# Reading a nanobody interface through its side chains

The target is a bacterial DUF4143 domain-containing protein, possibly just one domain of it.

Target sequence: MVSAPEGTHASYWRTSGGAEIDLLLELPVGERWAIEIKRSLAPSPSRDFHKACDDLKPQHRFVVYPGSERFPVRAGAEAIPPVILAAELTALRK

Starting nanobody, numbered sequentially along the chain: DVQLQESGGGLVQAGGSLRLSCAASGSTSSILSMGWWRQAPGKEREFVARILLYVITELADSVKGRFTISIDSAENTLALQMNRLKPEDTAVYYCFADAENRYWGQGTQVTVSS

Predicted structure:
């Protein structure tokens, strides 16, 4: 069973200017993972996600998409398949 | 493409429990979320529960505290544990998976008798 570390909090986040992060994970060690979700196989972070992350300053910026490979995209974000993201979270449960 | 096969439905007395399963096959590594909707006779389909990115669970208010959703990512099998069942939970339960499109199972009947 894949799951996040115990104590992880998930939320939707929005700046005063209307920029959005689809999913913000706040891990028990204080790390914040900002996640944008795309259905495209050629994902790119939205301008709004980039702006929200500049305000939030998360330790990780992910664009989750239904592909098979992880790769870097603009502004320090990483495109990542859902199963690989889940594996990363599971690895943190220790 | 994703194919979904539900199982675990049946007849149960009020207060009882059932566990629904939904096995996913095909392009399963691309699944962003999986979950359940239900439809009672004469009513619109209603959201029950989902798990997003294998991590985040969401339950409808009417089932919080009674239902638990889980997923085995290695086998891509979604489960819905339904406890303290009420006659109002009687419905056909449909599994769904979101990837590049939304995919649906054929449904499994849950009947809760009083």
């Amino acid at each position: 069973m894949v799951s996040a570390p115990e104590g992880t909090h998930a939320s939707y986040w929005r700046t005063s200017g209307g920029a959005e992060i689809d999913l913000l994970l706040e891990l028990p060690v204080g790390e914040r993972w900002a996640i944008e979700i795309k259905r495209s196989l050629a994902p790119s972070p939205s301008r709004d996600f980039h702006k929200a992350c500049d305000d939030l300053k998360p330790q990780h910026r992910f664009v989750v998409y239904p592909g098979s490979e992880r790769f870097p995209v603009r502004a320090g974000a990483e495109a990542i398949p859902p199963v690989i993201l889940a594996a990363e979270l599971t690895a943190l449960r220790k | 493409d994703v194919q979904l096969q539900e199982s675990g439905g049946g007849l149960v007395q009020a207060g009882g429990s059932l566990r629904l399963s939904c096995a996913a096959s095909g392009s399963t590594s691309s699944i962003l979320s999986m979950g359940w909707w239900r439809q009672a006779p004469g009513k619109e389909r209603e959201f029950v529960a989902r798990i997003l990115l294998y991590v985040i669970t969401e339950l409808a208010d009417s089932v919080k505290g009674r239902f638990t959703i889980s997923i085995d990512s290695a086998e891509n099998t979604l489960a819905l544990q339904m406890n303290r069942l009420k006659p109002e939970d009687t419905a056909v339960y449909y599994c769904f998976a979101d990837a590049e499109n939304r995919y649906w199972g054929q449904g499994t009947q849950v009947t809760v008798s009083s």

Every structure and effect described here is a computed prediction, and none rests on a binding measurement.

## 1. L53P and A99V

The binder's L53, in CDR2, lies against target I35, I37 and V64, while its A99, in CDR3, makes a backbone hydrogen bond to target R39. What happens with L53P and A99V?

The pair is predicted to diminish binding, and no reliable pose emerges. Proline shortens the hydrophobic reach and restricts the backbone, while valine adds bulk beside a hydrogen bond. Either could be responsible. The starting sequence remains the baseline, the design on which new swaps are made.

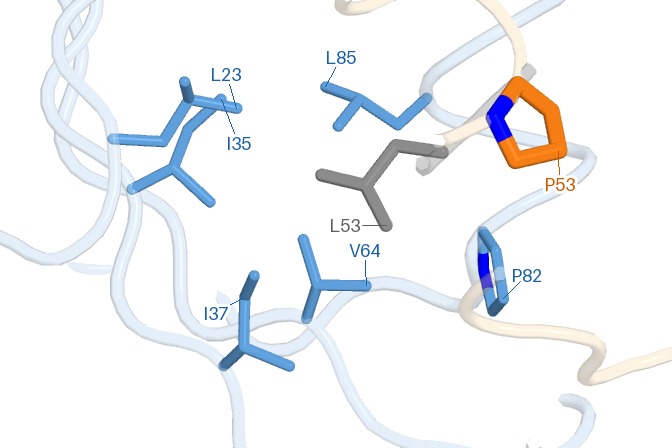
L53P laid onto the earlier pose near target I35, I37 and V64, with the old side chain gray, the new one orange and target residues blue. The close-ups each come from a single predicted structure, whose polar contacts are dashed; the text counts only contacts that most of the models share.

## 2. Y54R and V55K

In CDR2, Y54 touches target V2, P82, V83 and A86, and V55 touches A4 and L89. How do two positive charges, Y54R and V55K, fare there?

They are predicted to diminish binding, leaving the placement uncertain. All those target neighbors are nonpolar, so they probably offer little to repay a charged group for the water it sheds.

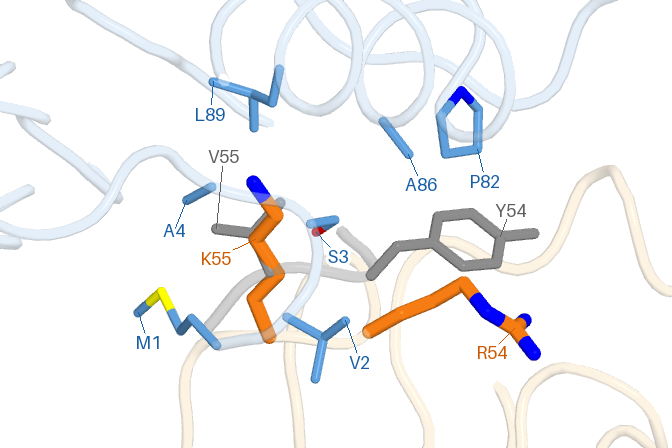
Y54R and V55K near target V2, A4, P82, A86 and L89.

## 3. S30F and R102W

CDR1's S30 rests on target P66 and hydrogen-bonds to its backbone, while CDR3's R102 only grazes target R39. What do the aromatic swaps S30F and R102W bring?

Predicted binding hardly changes, so the baseline stays. The pose shifts: F30 covers target R39, V64, Y65, P66 and P82, and W102 reaches R14. But the binder's L32 loses V64, Y65 and P82, suggesting that the new ring mostly takes over surface already in use.

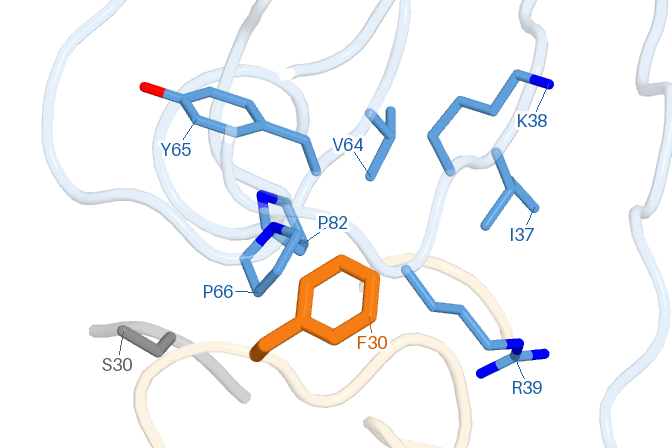
S30F among target R39, V64, Y65, P66 and P82.

## 4. I31M and L53V

The binder's I31 just brushes target P82, and L53 spans I35, I37 and V64. What follows from I31M and L53V?

This design is predicted to boost binding and becomes the baseline. M31 remains peripheral, and V53 keeps only V64. Elsewhere, binder L32 gains target R39 and binder E100 gains L41, though S30 loses its hydrogen bond. The shorter valine may let the loops settle differently, but neither swap is tested alone.

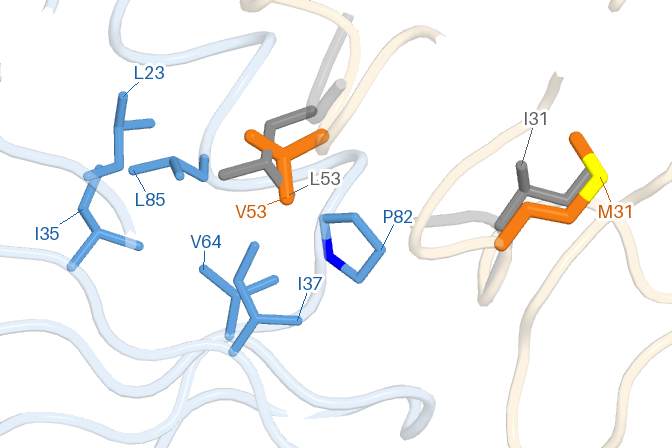
L53V and I31M with target I35, I37, V64 and P82.

## 5. L32I and E100D

CDR1's L32 now touches target I37, R39, V64, Y65 and P82, and CDR3's E100 leans on L41. Do the conservative swaps L32I and E100D matter?

Binding is predicted to hold steady, and neither is kept. I32 retains all but R39, while D100 only skims R39 and P66. Binder A99 loses its hydrogen bond as V55 gains target V2. Isoleucine seems to cover this patch about as well as leucine.

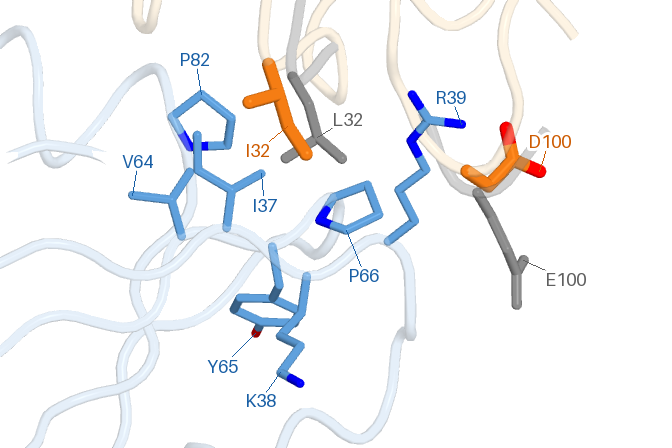
L32I and E100D near target I37, R39, V64, Y65 and P66.

## 6. S30K and Y54I

The binder's S30 sits against target P66, and Y54 against V2, P82, V83 and A86. What about S30K with Y54I?

The combination is predicted to diminish binding and yields no dependable pose. Lysine puts a long, charged chain in a mostly nonpolar neighborhood, and isoleucine branches right beside the backbone, unlike tyrosine. Their effects cannot be separated.

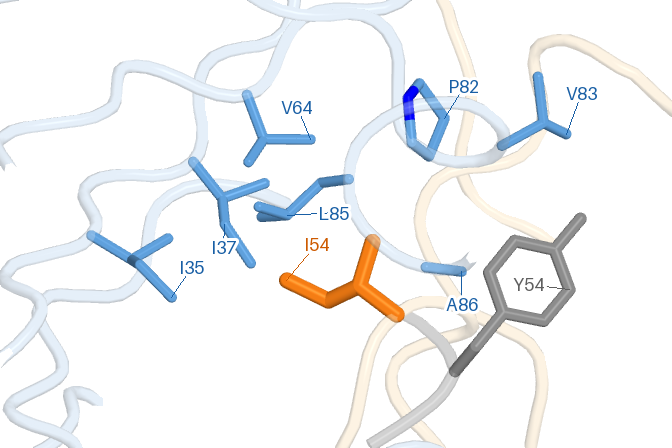
Y54I near target P82, V83, L85 and A86.

## 7. Y54L and R102Y

The binder's Y54 has those same partners, and its R102 lies near the like charge of target R39. Where do Y54L and R102Y lead?

They are predicted to diminish binding sharply, with no clear docking position. Removing a charge repulsion should help in principle, so suspicion falls on leucine's fit at 54, although the new tyrosine may contribute.

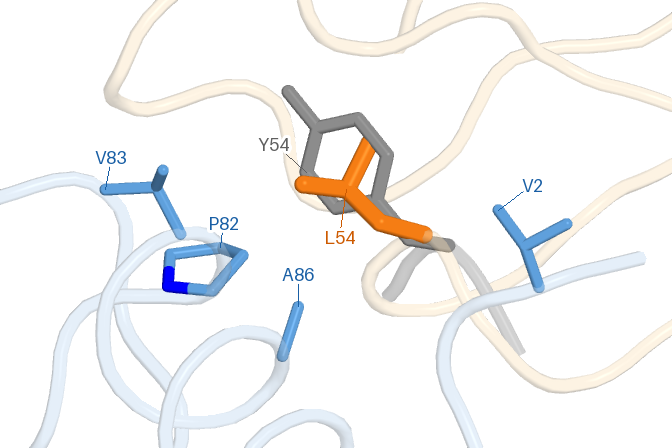
Y54L beside target V2, P82, V83 and A86.

## 8. L52F and N101V

CDR2's L52 contacts target Y12 and I37, while CDR3's N101 is at the fringe of R39. What is the effect of L52F and N101V?

Here the swaps are predicted to diminish binding. F52 loses Y12 and scarcely reaches I37, and V101 stays at the fringe. The flat, rigid ring may be unable to nestle where leucine does: a larger side chain need not make more contact.

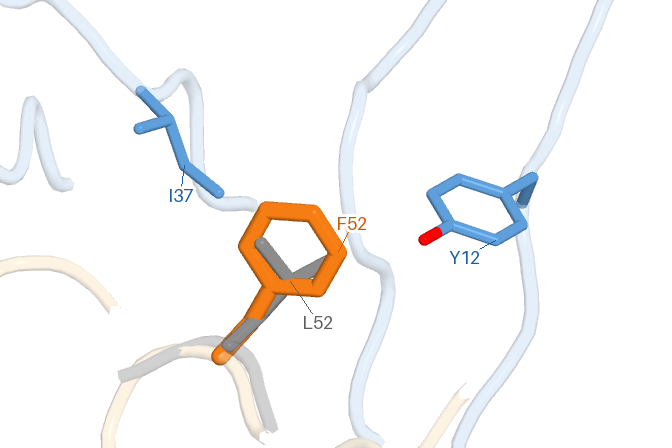
L52F with target Y12 and I37.

## 9. Y54E and I56V

Binder Y54 lies on target V2, P82, V83 and A86, and its CDR2 neighbor I56 on A10 and L23. How does the interface respond to Y54E and I56V?

The prediction is essentially unchanged, and the baseline stands. E54 keeps only A86 but forms a backbone-to-backbone hydrogen bond with target S3, while V56 keeps L23. That bond may offset the lost packing. Tyrosine is evidently not the only workable residue at 54.

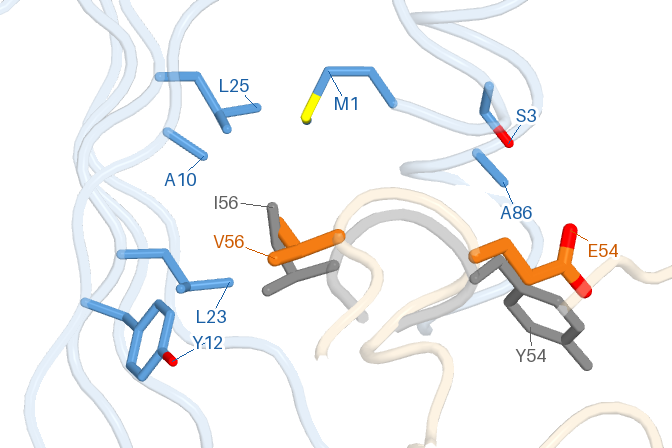
Y54E and I56V near target S3, A10, L23 and A86.

## 10. L32Y

The binder's L32 is surrounded by target I37, R39, V64, Y65 and P82. What does L32Y do on its own?

It is predicted to diminish binding, and the complex has no convincing arrangement. Since leucine and isoleucine both fit, the site probably suits a medium aliphatic chain and lacks room for a ring tipped with a hydroxyl.

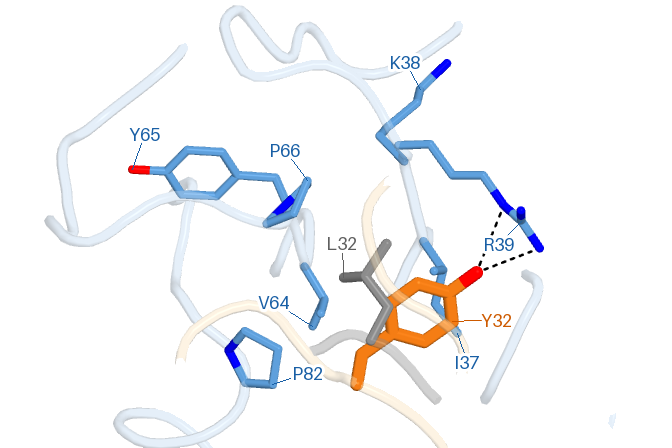
L32Y among target I37, R39, V64, Y65 and P82.

## 11. S29G

CDR1's S29 touches V83, in a target helix. What happens when S29G removes its side chain?

This single swap is predicted to boost binding, giving a new baseline. G29 makes a backbone-to-backbone hydrogen bond with V83. Binder Y54 gains one with target S3, and V55 reaches L25. Glycine likely lets the main chain approach more closely or adopt a shape that serine disfavors.

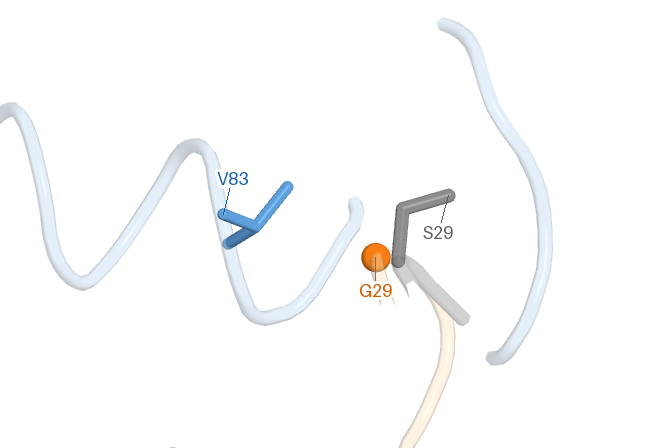
S29G beside target V83.

## 12. M31L and E58D

Binder M31 lightly brushes target P82, and E58, in CDR2, has no lasting partner. Do M31L and E58D make a difference?

They leave predicted binding about level and are set aside. Both positions stay peripheral, although binder V53 loses a contact with target L85. Similar side chains at the margin presumably have little to alter.

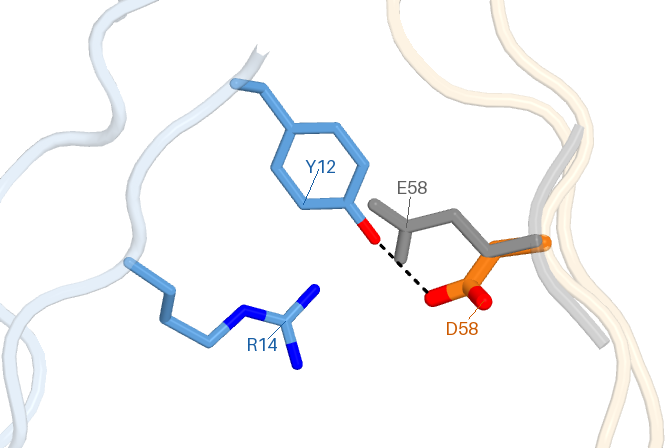
E58D with target Y12 and R14.

## 13. V53I and V55G

In the baseline, V53 touches target I37, V64 and L85. V55 touches M1, L25 and L89 and pairs its backbone with V2. What comes of V53I with V55G?

The design is predicted to diminish binding greatly, and no trustworthy pose is found. Glycine at 55 removes a hydrophobic side chain and may loosen the backbone pairing. Isoleucine could also crowd position 53, so the cause remains open.

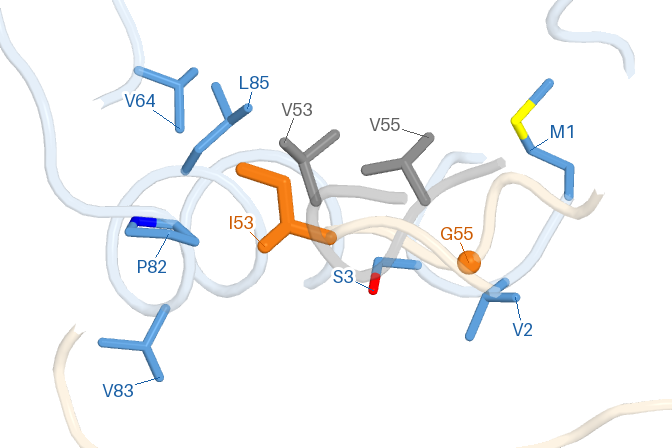
V53I and V55G laid onto the earlier pose near target M1, V2, V64 and L85.

## 14. E100F and R102S

Binder E100 rests on target L41, and R102 remains near the positive R39. How do E100F and R102S work out?

Together they are predicted to diminish binding. F100 only grazes R39 and P66, and S102 hardly meets R39. Binder V53 and V55 gain target P82 and A86 respectively, but the hydrogen bonds from G29 to V83 and Y54 to S3 disappear. A small repositioning of the whole binder may explain these distant losses.

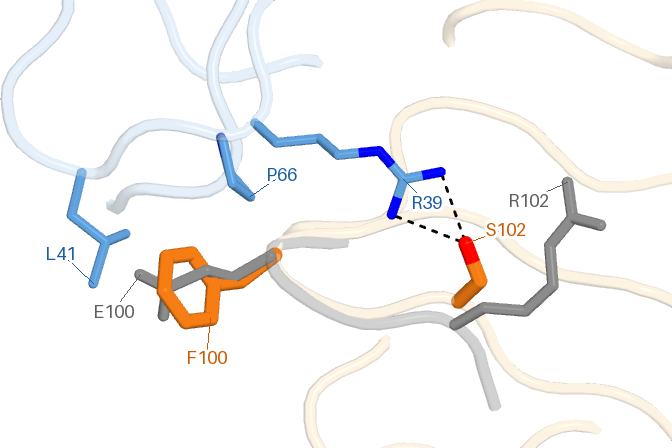
E100F and R102S near target R39, L41 and P66.

## 15. Y54L

Binder Y54 now lies across target P82, V83 and A86 and hydrogen-bonds through its backbone to S3. What does Y54L do alone, on this baseline?

By itself, it is predicted to diminish binding. L54 keeps only A86, the S3 and G29–V83 hydrogen bonds vanish, and target L25 passes from binder V55 to I56. Glutamate also gave up packing but had a bond to S3, so leucine's cost may lie in losing both.

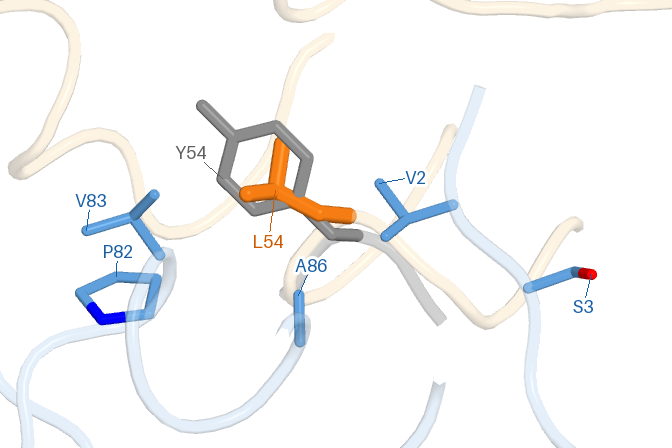
Y54L near target S3, P82, V83 and A86.

## 16. M31I and V55I

Binder M31 skims target P82, while V55 contacts M1, L25 and L89 and bonds to V2's backbone. What do M31I and V55I change?

No appreciable change in binding is predicted, so the baseline holds. I31 stays marginal, and I55 keeps valine's partners and adds L23. Binder S30 gains hydrogen bonds to the backbones of target P66 and G67, but G29 loses its bond to V83, V53 loses L85 and I56 loses A10. Gains and losses appear to cancel.

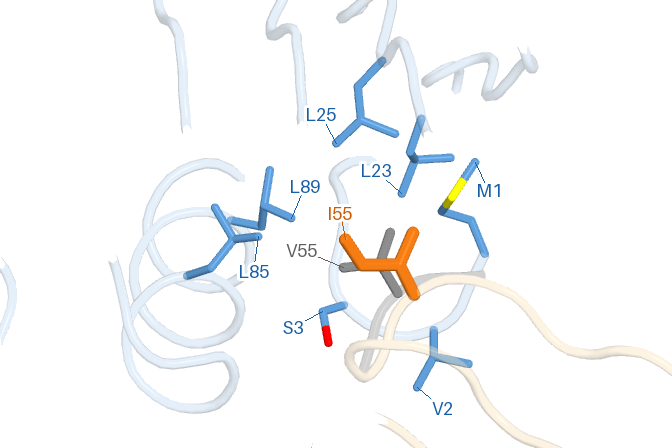
V55I among target M1, V2, L23, L25 and L89.

## 17. E100A

The binder's E100 leans on target L41. What does trimming it with E100A do?

Predicted binding stays much the same, and the swap is not adopted. A100 leaves L41 and makes only glancing contact with R39 and P66. Neither the charge nor the L41 contact seems to contribute much.

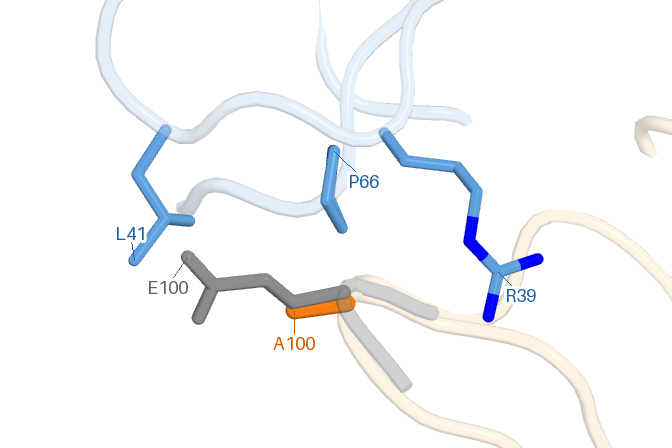
E100A with target R39, L41 and P66.

## 18. G29F and M31I

Binder G29 hydrogen-bonds to the backbone of target V83, and M31 sits at the edge of P82. What results from G29F and M31I?

These swaps are predicted to diminish binding. F29 lies on target G67 and S68 instead of bonding to V83, and Y54 loses its backbone-to-backbone bond with S3. I31 remains marginal and was tolerated in design 16, making the bulky ring the likelier cause.

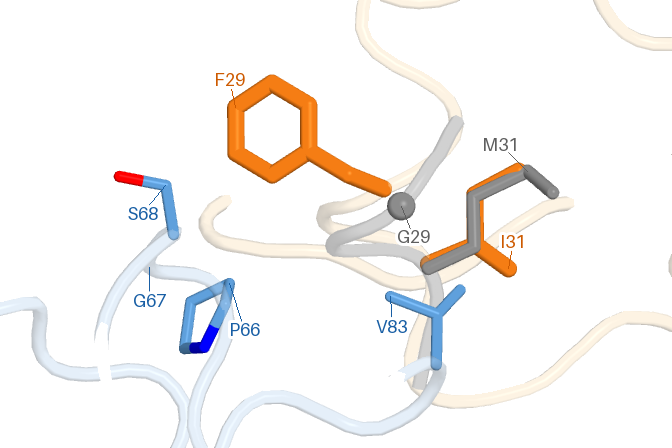
G29F and M31I near target G67, S68 and V83.

## 19. S30G and M31P

Binder S30 rests on target P66, and M31 has only its faint contact with P82. How do S30G and M31P fare?

They are predicted to boost binding greatly, and both are kept. G30 just brushes P66, P82 and V83, and P31 brushes P82. Binder T28 gains target S68, while Y54's backbone-to-backbone bond with S3 and E100's contact with L41 are lost. These contacts do not explain the gain. Glycine permits unusual backbone angles and proline restricts them, so together they may favor a CDR1 shape that fits the target.

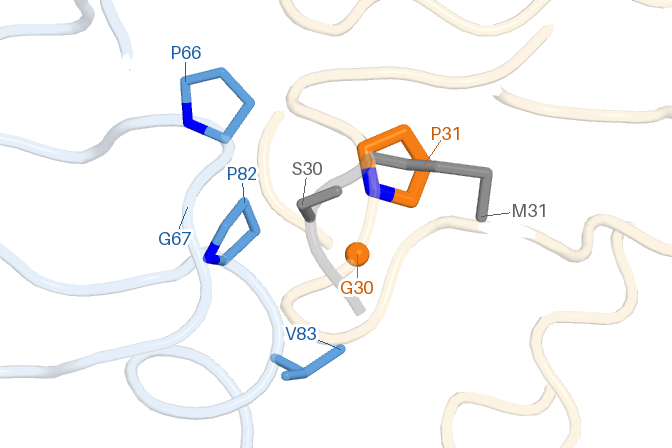
S30G and M31P near target P66, G67, P82 and V83.

## The best design and what the target wants

Design 19 is the best overall, carrying S29G, S30G, I31P and L53V relative to the start. It is predicted to bind far better than the starting nanobody, with moderate confidence in the modelled interface.

Final sequence: DVQLQESGGGLVQAGGSLRLSCAASGSTGGPLSMGWWRQAPGKEREFVARILVYVITELADSVKGRFTISIDSAENTLALQMNRLKPEDTAVYYCFADAENRYWGQGTQVTVSS

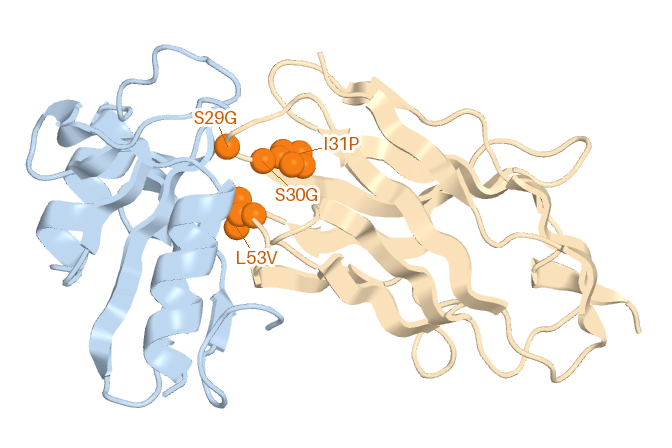
The final complex, with the target pale blue, the binder pale orange and side chains that differ from the start as orange spheres.

The predictions favor a binder that covers the target's hydrophobic strand and helix surfaces with mostly modest side chains, supported by backbone hydrogen bonds. In CDR1, they favor glycine at 29, bonding to target V83, followed by the glycine and proline pair at 30 and 31. Position 32 suits leucine or isoleucine against target I37, V64 and Y65.

In CDR2, the favored residues are leucine at 52 on target I37, valine at 53 on I37, V64 and L85, and tyrosine at 54 across P82, V83 and A86, with its backbone bonding to S3. Glutamate at 54 is tolerated alongside I56V. Valine or isoleucine suits 55, near target M1 and L89, and 56, near L23.

In CDR3, D98 forms a salt bridge with target R39 and A99 bonds to that residue through its backbone, though D98 is never varied. Position 100 accepts alanine or either acid.

The clearest swaps to avoid are tyrosine at 32 and leucine at 54, each predicted to diminish binding alone. Evidence from paired swaps also cautions against phenylalanine at 29, 52 or 100, positive charges at 30, 54 or 55, proline at 53 and glycine at 55. Across these designs, the predictions reward loop fit more than added bulk.